The target is a DUF2007 domain-containing protein from Bacteroidota.

Target sequence: MQKDWVLIYTTTNNNSAQIVKSVLGSEGINAVVVNKRDSMNLHLNNASVELYVKSNDAIKAVNIINKNEL

Starting antibody Fv, numbered sequentially along its heavy (H:) and light (L:) chains: VH: EVQLLESGGGLVQPGGSLRLSCAASGFTVYSYFMSWVRQAPGKGLEWVSSILPDSTVTYYADSVKGRFTISRDNSKNTLYLQMNSLRAEDTAVYYCARGKDNGSTTFKRLDVWGQGTTVTVSS VL: QAVLTQPASLSASPGASASLTCTLRSGISVSDQSIYWYQQKPGSPPQYLLRYYSDSTKQQGSGVPSRFSGSKDASANAGILLISGLQSEDEADYYCMILALNSIVFGGGTKLTVL

Structure prediction before any mutation:
């Protein structure tokens, strides 16, 4: 992930990540989903789905996640 | 029943080290946002450190960064706080606390607390 | 400047109401924050009371009496914990808290005395 993108959410459930992405999108925040569960390393039991936002959106994104208790 | 029990506190000289333990029951420590919060005598609550669920990602207050290490042992269902280079201002009751939800990287409100273990740093 | 500022102490009579404030520092708007409240009695760990974001977005902790409620004073940039119908067991320390990106921030706490 590029330097100015920050991890703000991770889950083992892709549906949860898509819900969070949708909620952030409705607030005008672009969130990028990185689904490591689709990699050849799924057998490693630590596969996760990650959401990244631009660093200057990070505080707003966290506040929205906390507001909605996602 | 969900419970947290801290241990490992004691009297230590400045510059010394201690490892605190937090034994958990009723849930899997690895699956939850876990934190250490301390309270100096007669003072307020101060967040010390957190470890994110399903990962080894950790965060520290600036006052302890580089000196303290949060970790867990999944086989013992136990959270740890390794405290090095201790200072007088580290004197406090240390609480272990669990976050509300599991499985995400966001910081969570703390809904289960242990009874605390006392660390005294004194010459 | 502290991130969250609470008065050190407050006294109120049984049966009255107490209004405990939690002021956010300049640059952090209370309208953007969920304000979490904790109660701590002597010799015990803190316990979660409630969070308040807005009248439509709030949550009471399990078993917490409805006489505890949250609100905000936007002009003071503050969260407020209201305790109505004060009882002697409400005598405790009260902390506000917010969740930041990479940290948890507590206020300094208010000691509530019920006289």
């Amino acid at each position: 992930m590029q330097k100015d993108w920050v991890l703000i959410y991770t889950t083992t459930n892709n549906n949860s990540a898509q819900i969070v992405k949708s909620v952030l999108g409705s607030e005008g925040i672009n969130a990028v989903v990185v689904n490591k569960r689709d990699s050849m390393n799924l057998h490693l039991n630590n596969a996760s789905v990650e959401l990244y936002v631009k660093s200057n959106d990070a505080i707003k994104a966290v506040n929205i996640i906390n507001k909605n208790e996602l | 029943e969900v419970q947290l029990l801290e241990s490992g506190g004691g009297l230590v000289q400045p510059g010394g080290s201690l490892r605190l333990s937090c034994a958990a029951s009723g849930f899997t420590v690895y699956s939850y946002f876990m934190s250490w919060v301390r309270q100096a005598p007669g003072k307020g609550l101060e967040w010390v450190s957190s470890i994110l669920p399903d990962s080894t990602v950790t965060y520290y207050a600036d006052s302890v960064k580089g000196r303290f290490t949060i970790s867990r042992d999944n086989s013992k269902n136990t959270l740890y706080l390794q405290m090095n280079s201790l200072r007088a201002e580290d004197t406090a009751v240390y609480y272990c606390a669990r976050g509300k939800d599991n499985g995400s990287t966001t910081f969570k409100r703390l809904d289960v607390w242990g009874q605390g273990t006392t660390v005294t740093v004194s010459s | 400047q502290a991130v969250l500022t609470q008065p050190a102490s407050l006294s109120a009579s049984p049966g009255a109401s107490a209004s405990l404030t939690c002021t956010l520092r300049s640059g952090i708007s209370v309208s953007d924050q969920s304000i979490y409240w904790y109660q701590q009695k002597p010799g015990s760990p803190p316990q979660y009371l409630l969070r308040y974001y807005s009248d439509s977005t709030k949550q009471q902790g399990s078993g917490v009496p409805s006489r505890f409620s949250g609100s905000k004073d936007a002009s003071a940039n503050a969260g407020i914990l209201l305790i109505s119908g004060l009882q002697s067991e409400d005598e405790a320390d009260y902390y506000c808290m917010i969740l930041a990106l990479n940290s948890i921030v507590f206020g300094g706490g208010t000691k509530l005395t019920v006289l």

Nothing here is measured; every structure and outcome is a prediction.

Consider L:R51D. The framework residue L:Arg51 forms a salt bridge with the target's Glu69 and a hydrogen bond to its Lys67 backbone. Does the mutation raise, lower, or preserve predicted binding? It lowers it, and no reliable pose emerges. Aspartate probably puts like charges face to face. The starting design remains the template, the best so far and the basis for each new design.

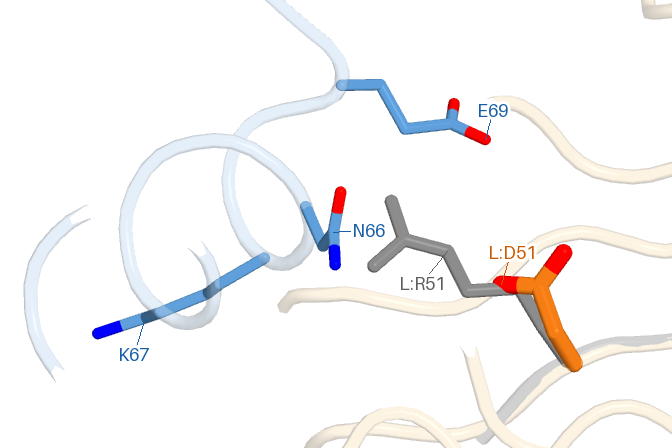
L:R51D near Asn66, Lys67 and Glu69, with the old side chain gray, the new one orange and target residues blue. Each close-up shows one of several predicted models, with close polar atoms joined by dashes; the description keeps to bonds found in a majority of the models.

In what direction, if any, would H:G103V, L:D32L and L:T57N move binding? H:Gly103 grazes the target's Thr10 to Thr12, L:Asp32 its Asn63, and L:Thr57 its Lys67. The prediction moves downward, so the template stays. The antibody cannot be placed with confidence. Lost loop flexibility or altered polarity could be responsible, but no single mutation can be blamed.

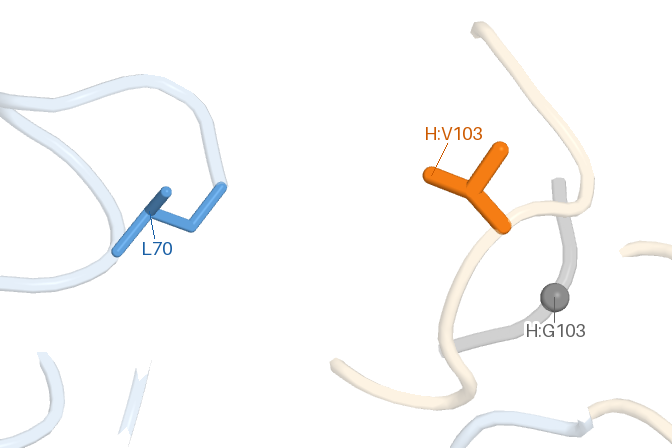
H:G103V with the target's Leu70.

Is L:S34Q worth pursuing, given that the serine only brushes the target's Asn66 and Lys67? Not for predicted binding, which is about unchanged. Glutamine hydrogen-bonds to the Asn66 backbone, but L:Arg51 loses its bond to the Lys67 backbone. Gain and loss may cancel, and serine stays.

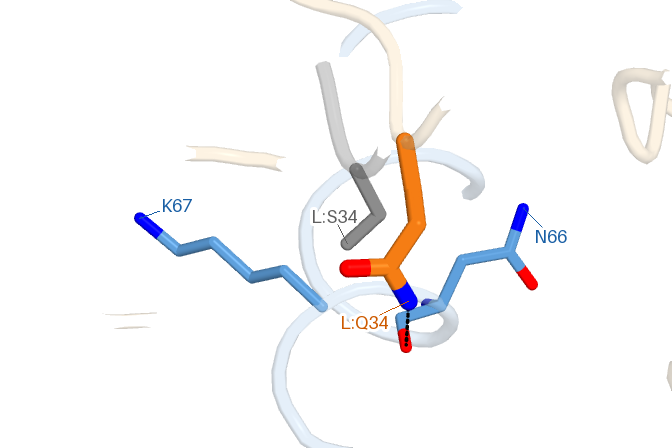
L:S34Q with the target's Asn66 and Lys67.

Consider H:K100N, L:Y36K and L:R51S together. H:Lys100 lightly touches the target's Glu69 and L:Tyr36 its Asn66, while L:Arg51 holds Glu69 and the Lys67 backbone. Does predicted binding rise, fall, or hold? It falls, with no dependable pose, and the set is dropped. Losing the arginine is again a plausible cause, though the other mutations may contribute.

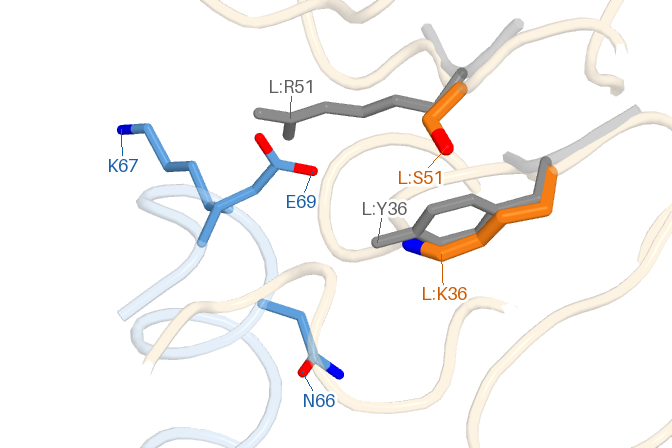
L:R51S and L:Y36K on the template's pose, with the target's Asn66, Lys67 and Glu69.

Which way, if any, would H:Y30E, H:D101P and H:S104R move binding? H:Tyr30 hydrogen-bonds to the target's Asn46, H:Asp101 has no lasting contact, and H:Ser104 rests against the target's Tyr9. Predicted binding stays about level, and the template stands. H:Arg104 lies against the target's Tyr9, Ser16 and Leu70 and hydrogen-bonds to Ser16, while neither H:Glu30 nor H:Pro101 engages steadily. Arginine's reach may offset the lost Asn46 bond.

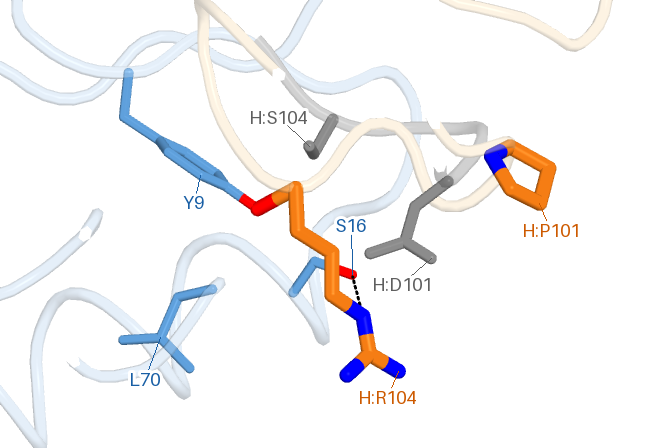
H:S104R and H:D101P, with the template laid onto the new pose, beside the target's Tyr9, Ser16 and Leu70.

Is H:K100L, which replaces a lysine skimming the target's Glu69, worth pursuing? Not for binding, which is predicted to be much the same, so lysine stays. Leucine skims Glu69 too, suggesting that the positive charge adds little in this template.

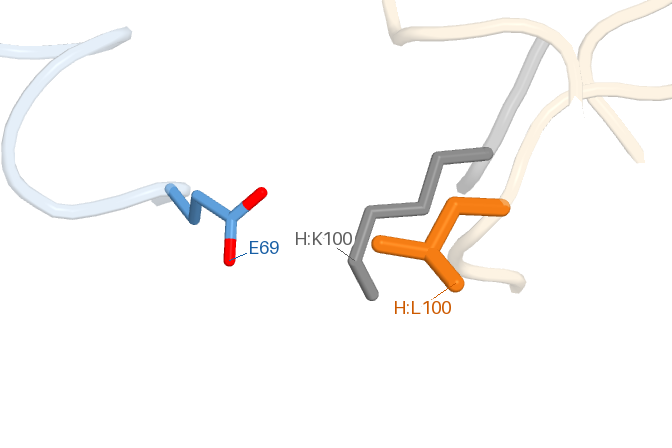
H:K100L with the target's Glu69.

Consider L:Y53F, which takes the hydroxyl off a ring lying against the target's Lys67. Does it raise, lower, or preserve predicted binding? It roughly preserves it and is not adopted. Phenylalanine keeps the contact, so the ring probably does most of the work here.

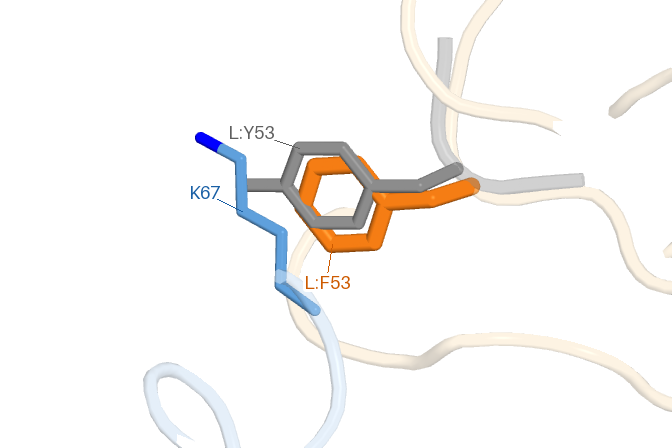
L:Y53F with the target's Lys67.

Where would H:K100F move binding, by swapping the lysine at the fringe of the target's Glu69 for an aromatic ring? The prediction essentially stays put, as does the template. Phenylalanine also meets Glu69 only faintly, so the extra bulk apparently finds nothing to grip.

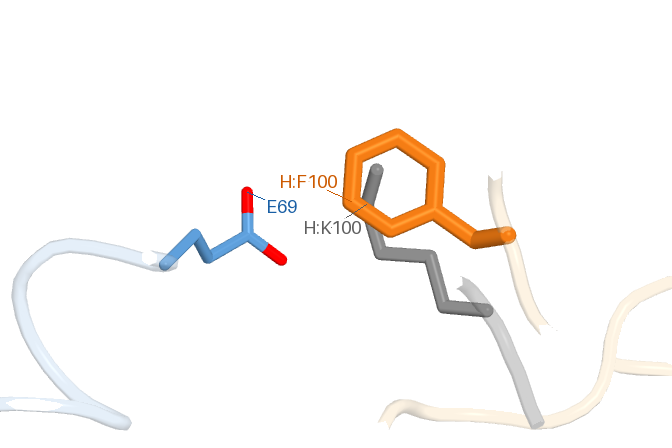
H:K100F with the target's Glu69.

Is L:S34T worth pursuing? It adds a methyl group to the serine that brushes the target's Asn66 and Lys67. Yes, it is predicted to bind better and becomes the template. Threonine makes the same faint contacts, which leaves the gain unexplained. Its branched side chain might steady the loop in a way that serine and glutamine do not.

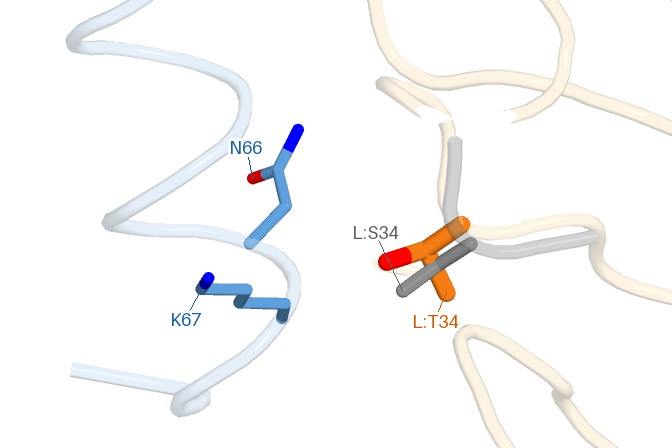
L:S34T with the target's Asn66 and Lys67.

In what direction would H:V57Y move binding, given that this CDR-H2 valine has no stable contact with the target? Upward, by prediction, and the mutation is carried forward. H:Tyr57 settles against the target's Leu7, Thr10 and Glu50 and hydrogen-bonds to Glu50, while L:Leu101 gains contact with the target's Val6. Tyrosine probably spans a gap that valine cannot, laying its ring on the strands and offering its hydroxyl to the carboxylate.

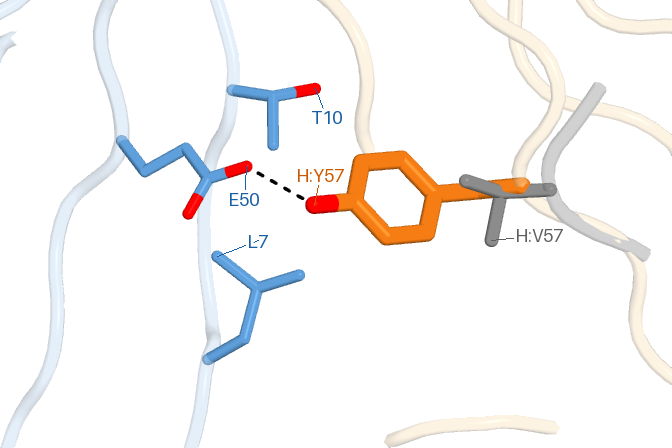
H:V57Y with the target's Leu7, Thr10 and Glu50.

Consider H:Y30R, H:D54L and L:L101G. H:Tyr30 now grazes the target's Asn46, H:Asp54 meets its Thr12 and bonds backbone to backbone with its Ala47, and L:Leu101 nestles against its Val6, Ala58 and Val62. Does predicted binding rise, fall, or hold? It falls sharply, leaving no trustworthy pose, and the template is kept. Glycine would strip the cover from a hydrophobic patch, a likely cost that cannot be separated from the heavy-chain mutations.

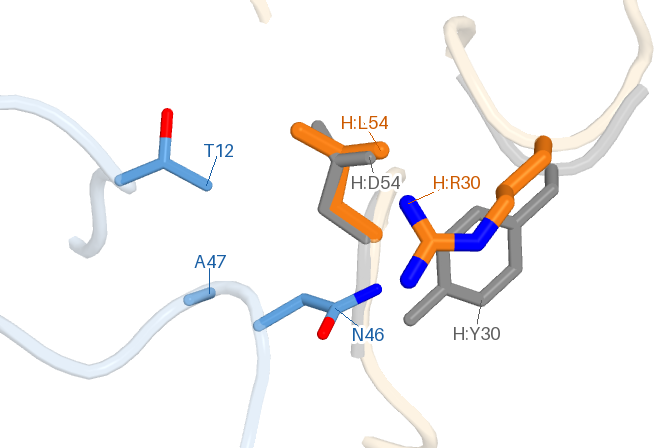
H:D54L and H:Y30R on the template's pose, with the target's Thr12, Asn46 and Ala47.

Which way would H:K108Y, L:Q33L and L:L101W move binding? H:Lys108 just reaches the target's Leu70 and L:Gln33 its Asn63, while L:Leu101 covers its Val6, Ala58 and Val62. Predicted binding goes up, and all three enter the template. L:Trp101 spreads over the target's Val6, Ile8, Ala58 and Ile59, whereas H:Tyr108 only brushes Asn66, and L:Leu33 Ile59 and Asn63.

The antibody's backbone also gains hydrogen bonds to the target's helix, from H:Phe107 to Asn66 and from L:Thr34 and L:Leu99 to Asn63. Meanwhile, the target's Glu69 loses its salt bridge with H:Arg109 and its packing against H:Lys100 and L:Arg51. The broad indole plausibly suits the nonpolar surface between strand and helix, but the gain belongs to the set.

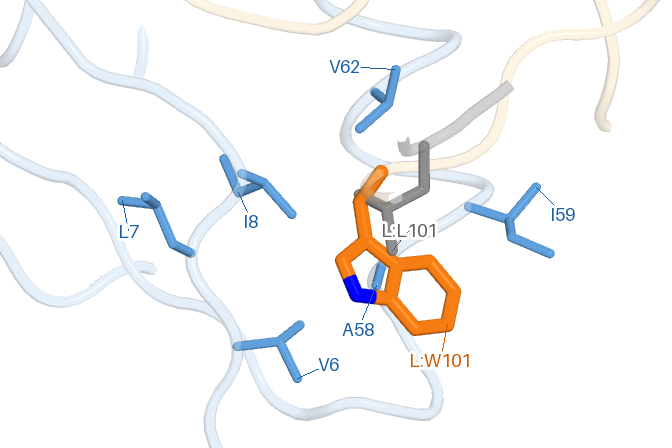
L:L101W with the target's Val6, Leu7, Ile8, Ala58, Ile59 and Val62.

Is H:P53S worth pursuing, when the proline makes only glancing contact with the target's Thr10? Not for computed binding, which hardly changes, so proline stays. Serine has no persistent contact, suggesting that neither the touch nor the rigid ring matters much.

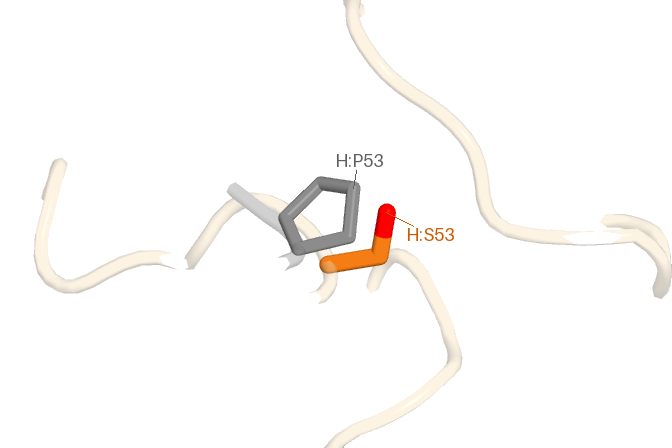
Close-up of H:P53S.

Consider L:W101I, at the tryptophan covering the target's Val6, Ile8, Ala58 and Ile59. Does it raise, lower, or preserve predicted binding? It lowers it, so tryptophan is retained. Isoleucine keeps Ala58 and Ile59 on the helix but loses Val6 and Ile8 on the strand. A new hydrogen bond from L:Asn102 to the target's Leu7 backbone apparently fails to compensate. The site seems to reward breadth as well as hydrophobicity.

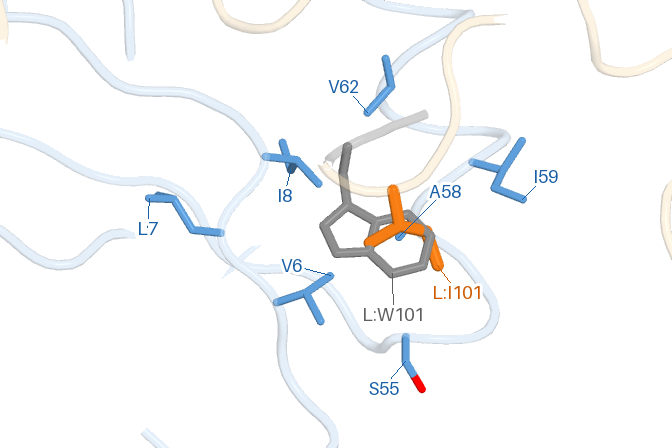
L:W101I with target residues including Val6, Ile8, Ala58 and Ile59.

In what direction, if any, would H:Y30G, H:L52D and H:K100L move binding? In this template, H:Tyr30 leans on the target's Asn46, H:Leu52 grazes its Leu7 and Thr10, and H:Lys100 hydrogen-bonds to its Leu70 backbone. The prediction moves steeply downward, with no credible pose, and the set is dropped. Removing a ring and placing a charge beside Leu7 could both hurt. H:K100L alone is neutral in the starting design, but the lysine now has a bond to lose.

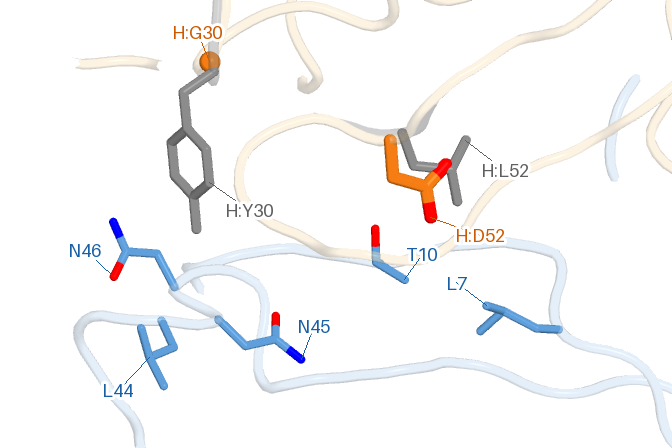
H:L52D and H:Y30G on the template's pose, with the target's Leu7, Thr10, Leu44, Asn45 and Asn46.

The best design overall carries H:V57Y, H:K108Y, L:Q33L, L:S34T and L:L101W. It is predicted to bind far better than the start, with moderate confidence in its modelled interface.

Final sequence: VH: EVQLLESGGGLVQPGGSLRLSCAASGFTVYSYFMSWVRQAPGKGLEWVSSILPDSTYTYYADSVKGRFTISRDNSKNTLYLQMNSLRAEDTAVYYCARGKDNGSTTFYRLDVWGQGTTVTVSS VL: QAVLTQPASLSASPGASASLTCTLRSGISVSDLTIYWYQQKPGSPPQYLLRYYSDSTKQQGSGVPSRFSGSKDASANAGILLISGLQSEDEADYYCMILAWNSIVFGGGTKLTVL

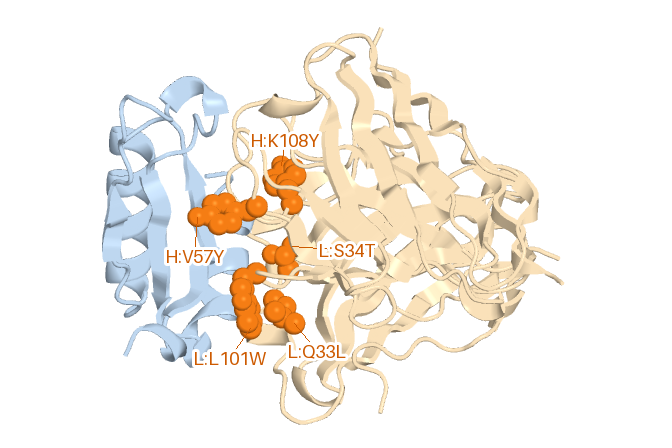
The final complex, with the target pale blue, the antibody pale orange and side chains that differ from the start as orange spheres.

Against this target, the predictions favor large aromatics at two positions: L:Trp101 across the hydrophobic patch of Val6, Ile8, Ala58 and Ile59, and H:Tyr57 on Leu7 and Thr10, with a hydrogen bond to Glu50. They also favor a positive L:Arg51 opposite the target's Glu69, and threonine over serine or glutamine at L:34. Either tyrosine or phenylalanine at L:53 serves against the target's Lys67.

Hydrogen bonds complete the modelled interface. H:Thr105 and H:Thr106 engage the target's strand backbone at Thr10 and Ile8, while the backbones of L:Thr34, L:Leu99 and H:Phe107 engage its helix at Asn63 and Asn66.

The predictions disfavor an acid at L:51 and a smaller side chain at L:101. With less certainty about the cause, they also disfavor combinations that disturb H:Tyr30 together with H:Leu52 or H:Asp54. Adding hydrophobic bulk at H:100, where it finds little to cover, brings no predicted gain.